Mutating a nanobody against a bacterial uracil-DNA glycosylase-like protein

The target was a bacterial uracil-DNA glycosylase-like domain-containing protein, possibly a single domain of it. All structures and binding outcomes described here were predicted by computation, and none was measured.

Target sequence: MPELFVKQLASYHAPGVFNPWSETDPQNDRGPQGPQIRRAQLQQYLAERIGKAKLLLVAEAIGYQGGHFSGIPMTSERLLLGGLKGKGILPEHAIAGITPQRTSREEVRRDGFTEPTATIVWGFFADNAQDPRSFVLWNAFPWHPYKPAAGLLSNRTPSDEELMDGHRVLHRMIELGSFTRIVAVGKKSASQLATLGIAACEVRHPANGGAGLFRRQMAELLKGV

Starting nanobody, numbered sequentially rather than by an antibody scheme: QVQLVESGGGLVQAGGSLRLSCAASGYTIDLLDMGWYRQAPGKERELVAGISGDDGSTYYADSVKGRFTISRDNAKNTVYLQMNSLKPEDTAVYYCAARAIFSRTYNYWGQGTQVTVSS

Here is the predicted structure of the unmutated complex.
Amino acid sequence: MPELFVKQLASYHAPGVFNPWSETDPQNDRGPQGPQIRRAQLQQYLAERIGKAKLLLVAEAIGYQGGHFSGIPMTSERLLLGGLKGKGILPEHAIAGITPQRTSREEVRRDGFTEPTATIVWGFFADNAQDPRSFVLWNAFPWHPYKPAAGLLSNRTPSDEELMDGHRVLHRMIELGSFTRIVAVGKKSASQLATLGIAACEVRHPANGGAGLFRRQMAELLKGV
Amino acid sequence: QVQLVESGGGLVQAGGSLRLSCAASGYTIDLLDMGWYRQAPGKERELVAGISGDDGSTYYADSVKGRFTISRDNAKNTVYLQMNSLKPEDTAVYYCAARAIFSRTYNYWGQGTQVTVSS
């Protein structure tokens, strides 16, 4: 079930877009197995959640600090390698059925990249004792848009045309799951879900001083789940 | 990378039938939307039929509805266009095209096969 979906994600290619599930990062991956590892990690993440998770959180796009190396949306490689244990965030919160594998070279970042927004989101669920299988984290554009002149360790906003491809994926994700609540993380995500006619609750994006409001809005939302 | 190879074109009398084949390699066709485009001399390419790898749903241009049937054989990784009740205005080069399921644009193209319908 998730296996076909992950293969379909891996088949996507576009200029200025890195696909974690089919492409090797020639400068920053340890070796050629990066795509295989990232596919296996996403497939396991979804297999543990599809059919039981009732909550879907949608942010904008994958970045190099998160899903580019981990293969899992809004999930940093540092999390998977155990580097967030001090914040109460454990690798088995993300995936338990396989042992996570590092895909980035240690020379690029010794302990793996971390994504501050993702850390706040995972930390919220851990701090509120939520079952980590009760939610799915996703992106409106589920691949990594980068700046070609700056290289693969850069991020850019996906174009409106690129987001149309991501909307096809989001529709399929919703069909695969049993979500009763969809949460838009930030105004841009909320606008995109509204364009698709998808009923969603908007919460403040945690970036730029938004973490406190994000946590309060999410806590209120969970009381109604 | 997807590679597409068409076959089955030729000369046929009006009212006749042809079956075009498109063999794909690189990806299995359940990962692709596939379609047949045609281009008559002096005209732009037009999509005449499509089939989704996702759910097998089909599309037909109005000019070919009821006469053309698109189908797939996953075991042979091949898409077919059965063309019945052919008309001289169906004369064109027919191209197989594919896109990843989630892509909005057809990025993979075959070399084309000529179909000529004589009156």
């Amino acid at each position: 079930m998730p296996e076909l979906f992950v293969k379909q994600l891996a088949s996507y290619h576009a200029p200025g877009v890195f696909n974690p599930w089919s492409e090797t990062d020639p400068q920053n991956d340890r070796g050629p197995q990066g795509p295989q590892i990232r596919r296996a990690q996403l497939q396991q993440y979804l297999a543990e959640r599809i059919g039981k998770a009732k909550l879907l959180l949608v942010a904008e796009a994958i970045g190099y600090q998160g899903g580019h190396f981990s293969g899992i949306p809004m999930t940093s490689e540092r999390l998977l390698l155990g580097g967030l244990k001090g914040k109460g965030i454990l690798p088995e919160h993300a995936i338990a059925g396989i042992t996570p594998q590092r895909t980035s070279r240690e020379e690029v970042r010794r302990d793996g990249f971390t994504e501050p927004t993702a850390t706040i989101v995972w930390g919220f669920f851990a701090d509120n004792a939520q079952d980590p299988r009760s939610f799915v984290l996703w992106n409106a554009f589920p691949w990594h848009p980068y700046k070609p002149a700056a290289g693969l360790l850069s991020n850019r906003t996906p174009s409106d045309e690129e987001l149309m491809d991501g909307h096809r994926v989001l529709h399929r994700m919703i069909e695969l799951g049993s979500f009763t609540r969809i949460v838009a993380v930030g105004k841009k995500s909320a606008s995109q879900l509204a364009t698709l006619g998808i009923a969603a609750c908007e919460v403040r994006h945690p970036a730029n001083g938004g973490a406190g409001l994000f946590r309060r809005q999410m806590a209120e939302l969970l009381k109604g789940v | 990378q997807v590679q597409l190879v068409e076959s089955g074109g030729g000369l046929v009398q009006a009212g006749g039938s042809l079956r075009l084949s498109c063999a794909a390699s690189g990806y299995t066709i359940d990962l692709l939307d596939m379609g047949w485009y045609r281009q008559a001399p002096g005209k732009e390419r037009e999509l005449v039929a499509g089939i989704s790898g996702d759910d097998g749903s089909t599309y037909y241009a109005d000019s070919v509805k009821g006469r053309f049937t698109i189908s797939r054989d996953n075991a042979k990784n091949t898409v077919y266009l059965q063309m019945n009740s052919l008309k001289p205005e169906d004369t064109a080069v027919y191209y197989c095209a594919a896109r990843a399921i989630f892509s909005r644009t057809y990025n993979y193209w075959g070399q084309g096969t000529q179909v000529t319908v004589s009156s």

The starting design sat across two helical stretches of the target and a neighbouring loop. In CDR3, F102 lay among target F5, Q8, L9, W143, R168, V169 and R172. Binder A100 and S103 rested on target S11 and Y12, while binder R104 formed a salt bridge with target D165. In CDR1, Y27 met target S11 and H13, and L31 lay against target K7 and Q8. In CDR2, D54 hydrogen-bonded to target Q8 and paired with target R172.

The first mutant carried D30T, and computed binding went down. The CDR1 aspartate had no steady target contact, and threonine only grazed target Q8. These contacts did not explain the drop. The starting design remained the current lead.

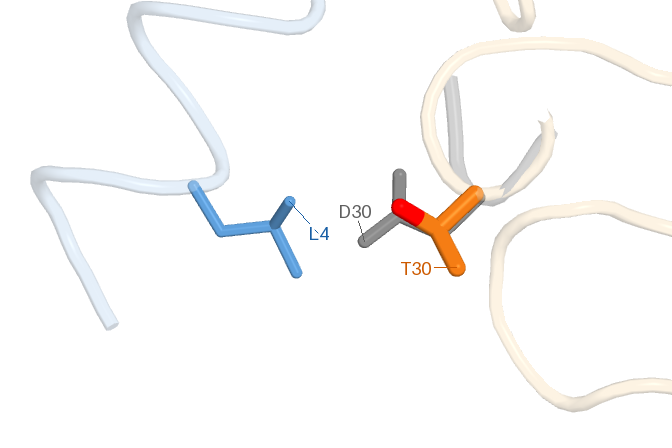
D30T near target L4, with the old side chain gray, the new one orange and target residues blue. Dashes in these pictures mark polar contacts in a single prediction; some don't hold up in repeat predictions, and the text doesn't count them.

A100S+S103R made the modelled interaction stronger. In CDR3, position 100 moved its packing from target S11 to Y12. Binder R103 kept the contact with target Y12 and added a hydrogen bond to the backbone of target H13, plausibly helped by its longer reach. Meanwhile, binder R104 lost its salt bridge and packing with target D165 and its hydrogen bond to the target E161 backbone. Neither mutation could be credited alone, and both entered the current lead.

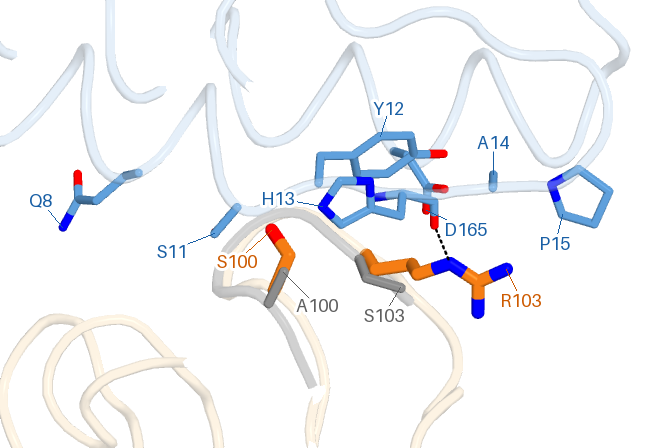
A100S+S103R with target S11, Y12, H13 and nearby residues.

With Y27D, computed binding fell sharply. The CDR1 tyrosine had rested on target S11 and hydrogen-bonded to target H13, whereas aspartate formed a salt bridge with target K7. The nanobody shifted, bringing its D30 and L31 onto target L4 and breaking the bridge between its D54 and target R172. The new charge pair may have drawn it out of a more favorable position. The mutation was dropped.

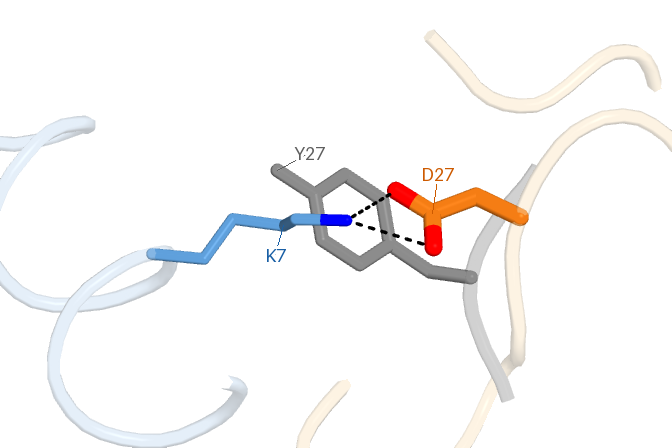
Y27D and target K7, with the old binder laid onto the new pose.

D54Q+F102K left the modelled interaction far weaker, with no reliable placement of the nanobody. The mutations removed the charge that paired with target R172 and the ring that lay among target F5, L9, W143 and V169. Lysine probably suited that hydrophobic pocket poorly, especially beside target R168, although the two effects could not be separated. The current lead stood.

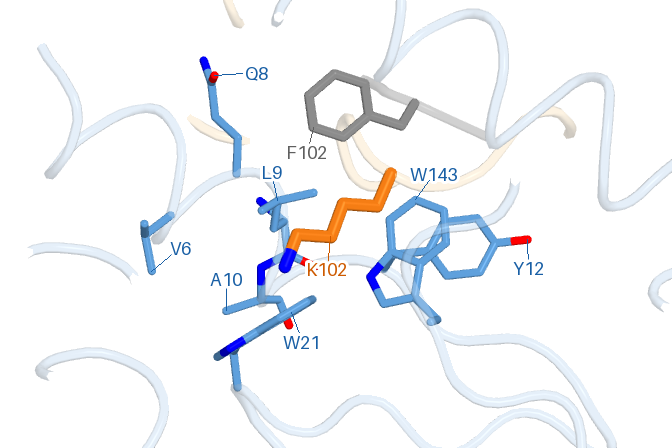
F102K laid onto the earlier design's pose, with target residues including Q8, L9, Y12 and W143.

Next came L31I, and computed binding went up. Both side chains packed against target K7 and Q8, so no new partner explained the gain. Isoleucine branches closer to the backbone and may have fitted this helix surface better or steadied CDR1. This mutant became the current lead.

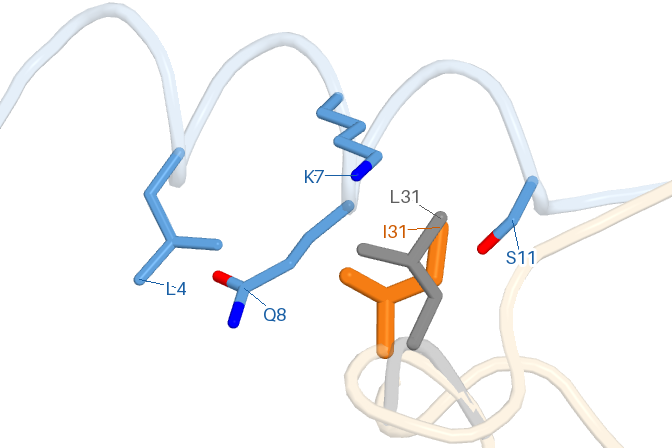
L31I beside target L4, K7, Q8 and S11.

For Y27L+R99K+S100G, the modelled interaction got stronger. Leucine made no steady target contact, giving up the tyrosine's packing on target A10, S11 and H13 along with its hydrogen bonds. Binder K99 still held a positive charge near target R168, and G100 only brushed target S11 where serine had packed against target Y12. Elsewhere, binder F102 regained a starting contact with target R172. The smaller side chains may have let CDR3 settle more comfortably, but no individual contribution was isolated. All three were carried forward.

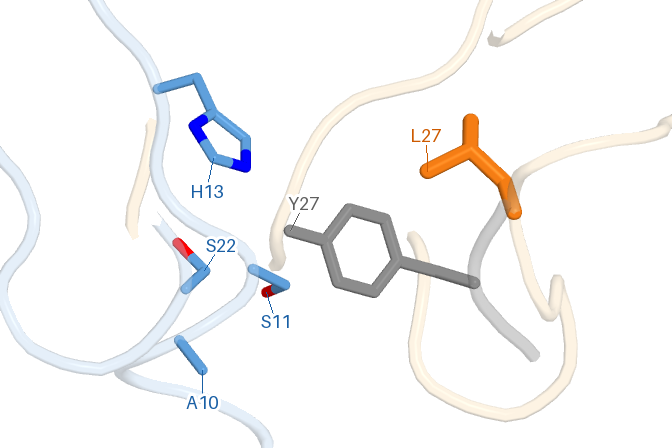
Y27L with target A10, S11, H13 and S22.

G100D+R104H+Y108E sent computed binding steeply down. In the current lead, R104 formed salt bridges with target E161 and D165, packed against target M164 and R168, and hydrogen-bonded through its backbone to target D165. Histidine, shorter and mostly neutral, kept none of this. Binder D100 skimmed target S11 and Y12, and E108 lost the tyrosine's faint contact with target H13. The pose moved, separating binder D54 from target R172 and binder F102 from target F5. Losing the arginine's pairing with the acidic patch was a likely contributor. None of these mutations was kept.

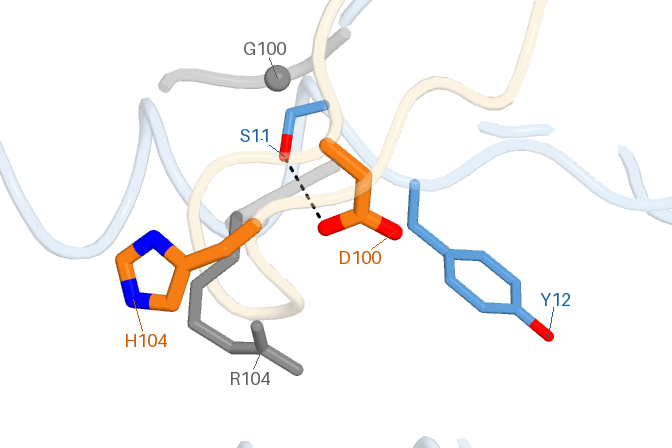
R104H and G100D with target S11 and Y12, the old binder laid onto the new pose.

The mutant I101P+R103K had a much weaker modelled interaction. Proline packed against target Q8, as isoleucine had. Lysine lay along target Y12, H13 and A14 but lacked arginine's hydrogen bond to the target H13 backbone, and binder Y108 gained packing on that histidine. The missing bond, proline's constraint on the loop, or both may have outweighed the added packing. The current lead was unchanged.

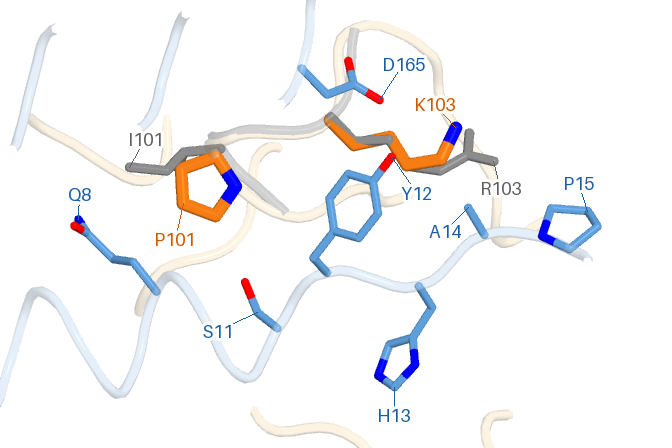
I101P+R103K with target residues including Q8, Y12, H13 and A14.

R103G on its own lowered computed binding greatly. Glycine made only glancing contact with target Y12 and R168, and the bond to the target H13 backbone disappeared. Binder F102 also lost target F5 and R172, while binder R104 traded packing on target M164 for D165. A new hydrogen bond from binder Y108 to target H13 did not compensate. This suggested that R103 both gripped the target loop and helped hold CDR3 in shape, and the arginine stayed.

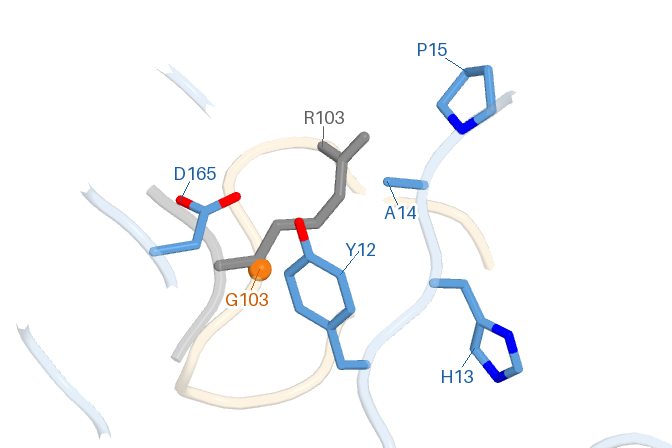
R103G beside target Y12, H13, A14, P15 and D165.

With G100F+I101P+R103S, the modelled interaction became far weaker. No dependable pose emerged, so the new contacts were unknown. The replaced residues had met target S11, Q8, Y12 and H13. Added bulk, a stiffer backbone and the loss of arginine could each have disturbed CDR3. The mutant was set aside.

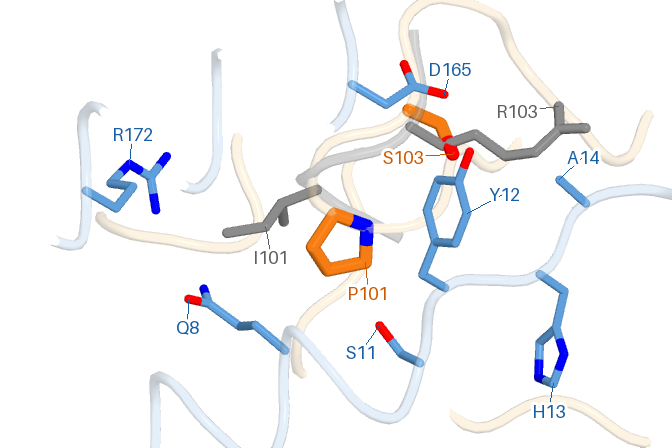
R103S and I101P with target Q8, S11, Y12, H13 and neighbouring residues.

I31L+L32F+D54S produced a large fall in computed binding. Binder F32 packed against target S11, which leucine had only grazed. However, position 31 gave up its packing on target K7 and Q8 for faint contacts with target L4 and S11, and binder S54 lost the salt bridge to target R172. The result agreed with the earlier preference for I31, though any of the three mutations could have contributed. None was carried forward.

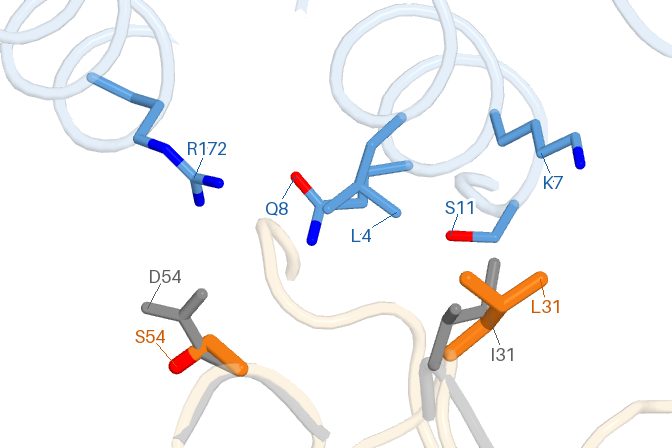
I31L and D54S with target L4, K7, Q8, S11 and R172.

D54E+F102M+R103T weakened the modelled interaction severely, and the nanobody could not be placed with confidence. Glutamate kept the charge that had paired with target R172 but added length. Methionine was hydrophobic but lacked the flat ring that had occupied the target pocket, and threonine lacked arginine's reach toward target H13. Shape and length may therefore have mattered as well as chemical class. The current lead was retained.

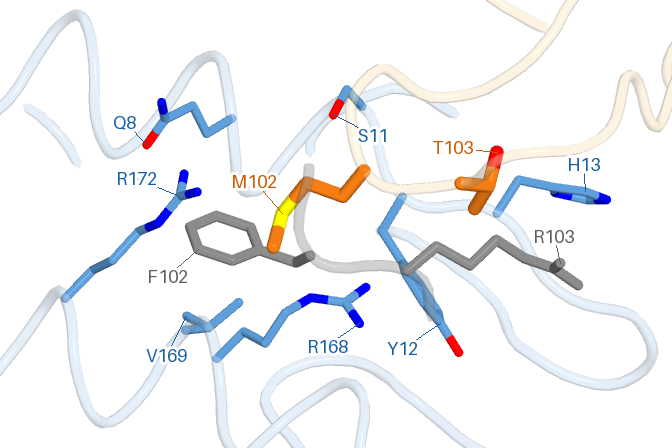
F102M and R103T with target residues including Y12, H13, R168, V169 and R172.

For D30Y+F102I+Y108I, computed binding went far down, leaving no trustworthy pose. Binder D30 and Y108 had made only light contact with target K7 and H13, whereas F102 had been extensively packed. Loss of the phenylalanine ring was thus the likeliest cause, although it was not tested alone. The mutant was discarded.

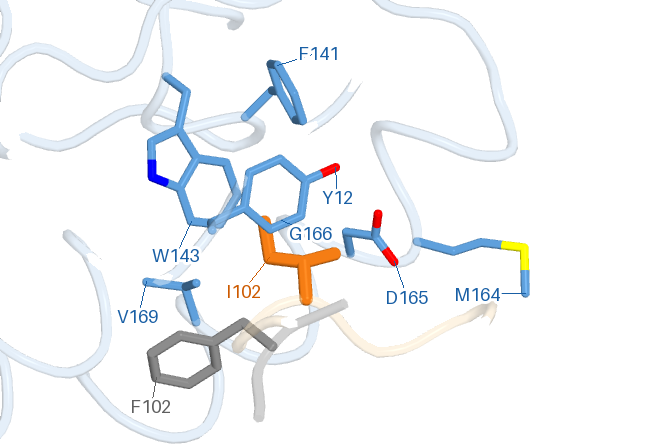
F102I laid onto the earlier design's pose, with target residues including Y12, W143, M164 and V169.

R103V+Y108W made the modelled interaction much weaker, and its pose was too uncertain to interpret. Valine replaced the long side chain that had engaged target Y12 and H13, while tryptophan added bulk at the edge of the interface. Given the R103G result, losing arginine seemed a sufficient explanation, though tryptophan may have contributed. Neither mutation was kept.

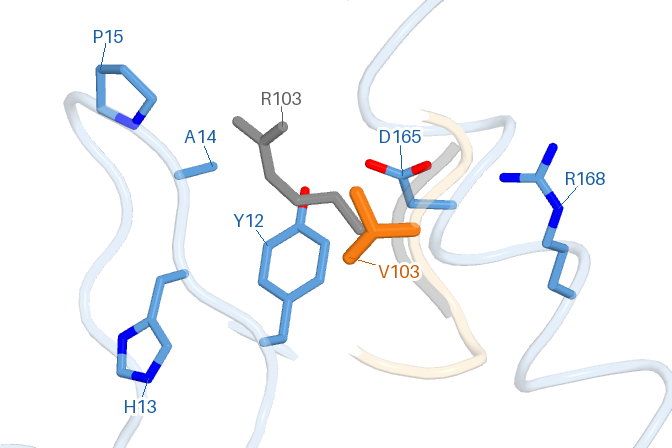
R103V with target Y12, H13, A14, P15, D165 and R168.

The best design overall carried Y27L+L31I+R99K+A100G+S103R relative to the start. Its computed binding was far stronger than that of the starting nanobody, and its interface was predicted with confidence.

Final sequence: QVQLVESGGGLVQAGGSLRLSCAASGLTIDILDMGWYRQAPGKERELVAGISGDDGSTYYADSVKGRFTISRDNAKNTVYLQMNSLKPEDTAVYYCAAKGIFRRTYNYWGQGTQVTVSS

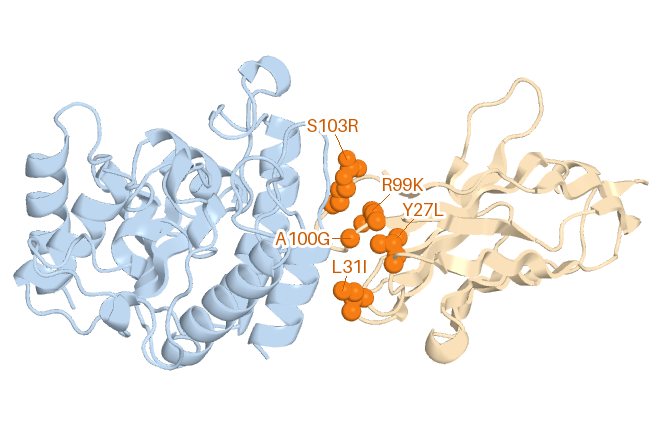
The whole final complex, with the target pale blue, the binder pale orange and side chains that differ from the start as orange spheres.

The predictions favored a binder anchored by three consecutive CDR3 residues. Position 102 suited phenylalanine, in the pocket lined by target F5, L9, W143 and V169. Position 103 suited arginine, lying against target Y12 and bonding to the target H13 backbone. Position 104 also suited arginine, pairing with target E161 and D165. The evidence was most direct for R103, since F102 and R104 were only replaced alongside other mutations.

Around that core, the predictions favored isoleucine at binder position 31 against target K7 and Q8, aspartate at 54 opposite target R172, and a small residue at 100. They disfavored aspartate at 27, threonine at 30 and, in the combinations tried, proline at 101. Above all, they argued against replacing the three anchor side chains, even with similar ones, because every mutant that did so had much weaker computed binding.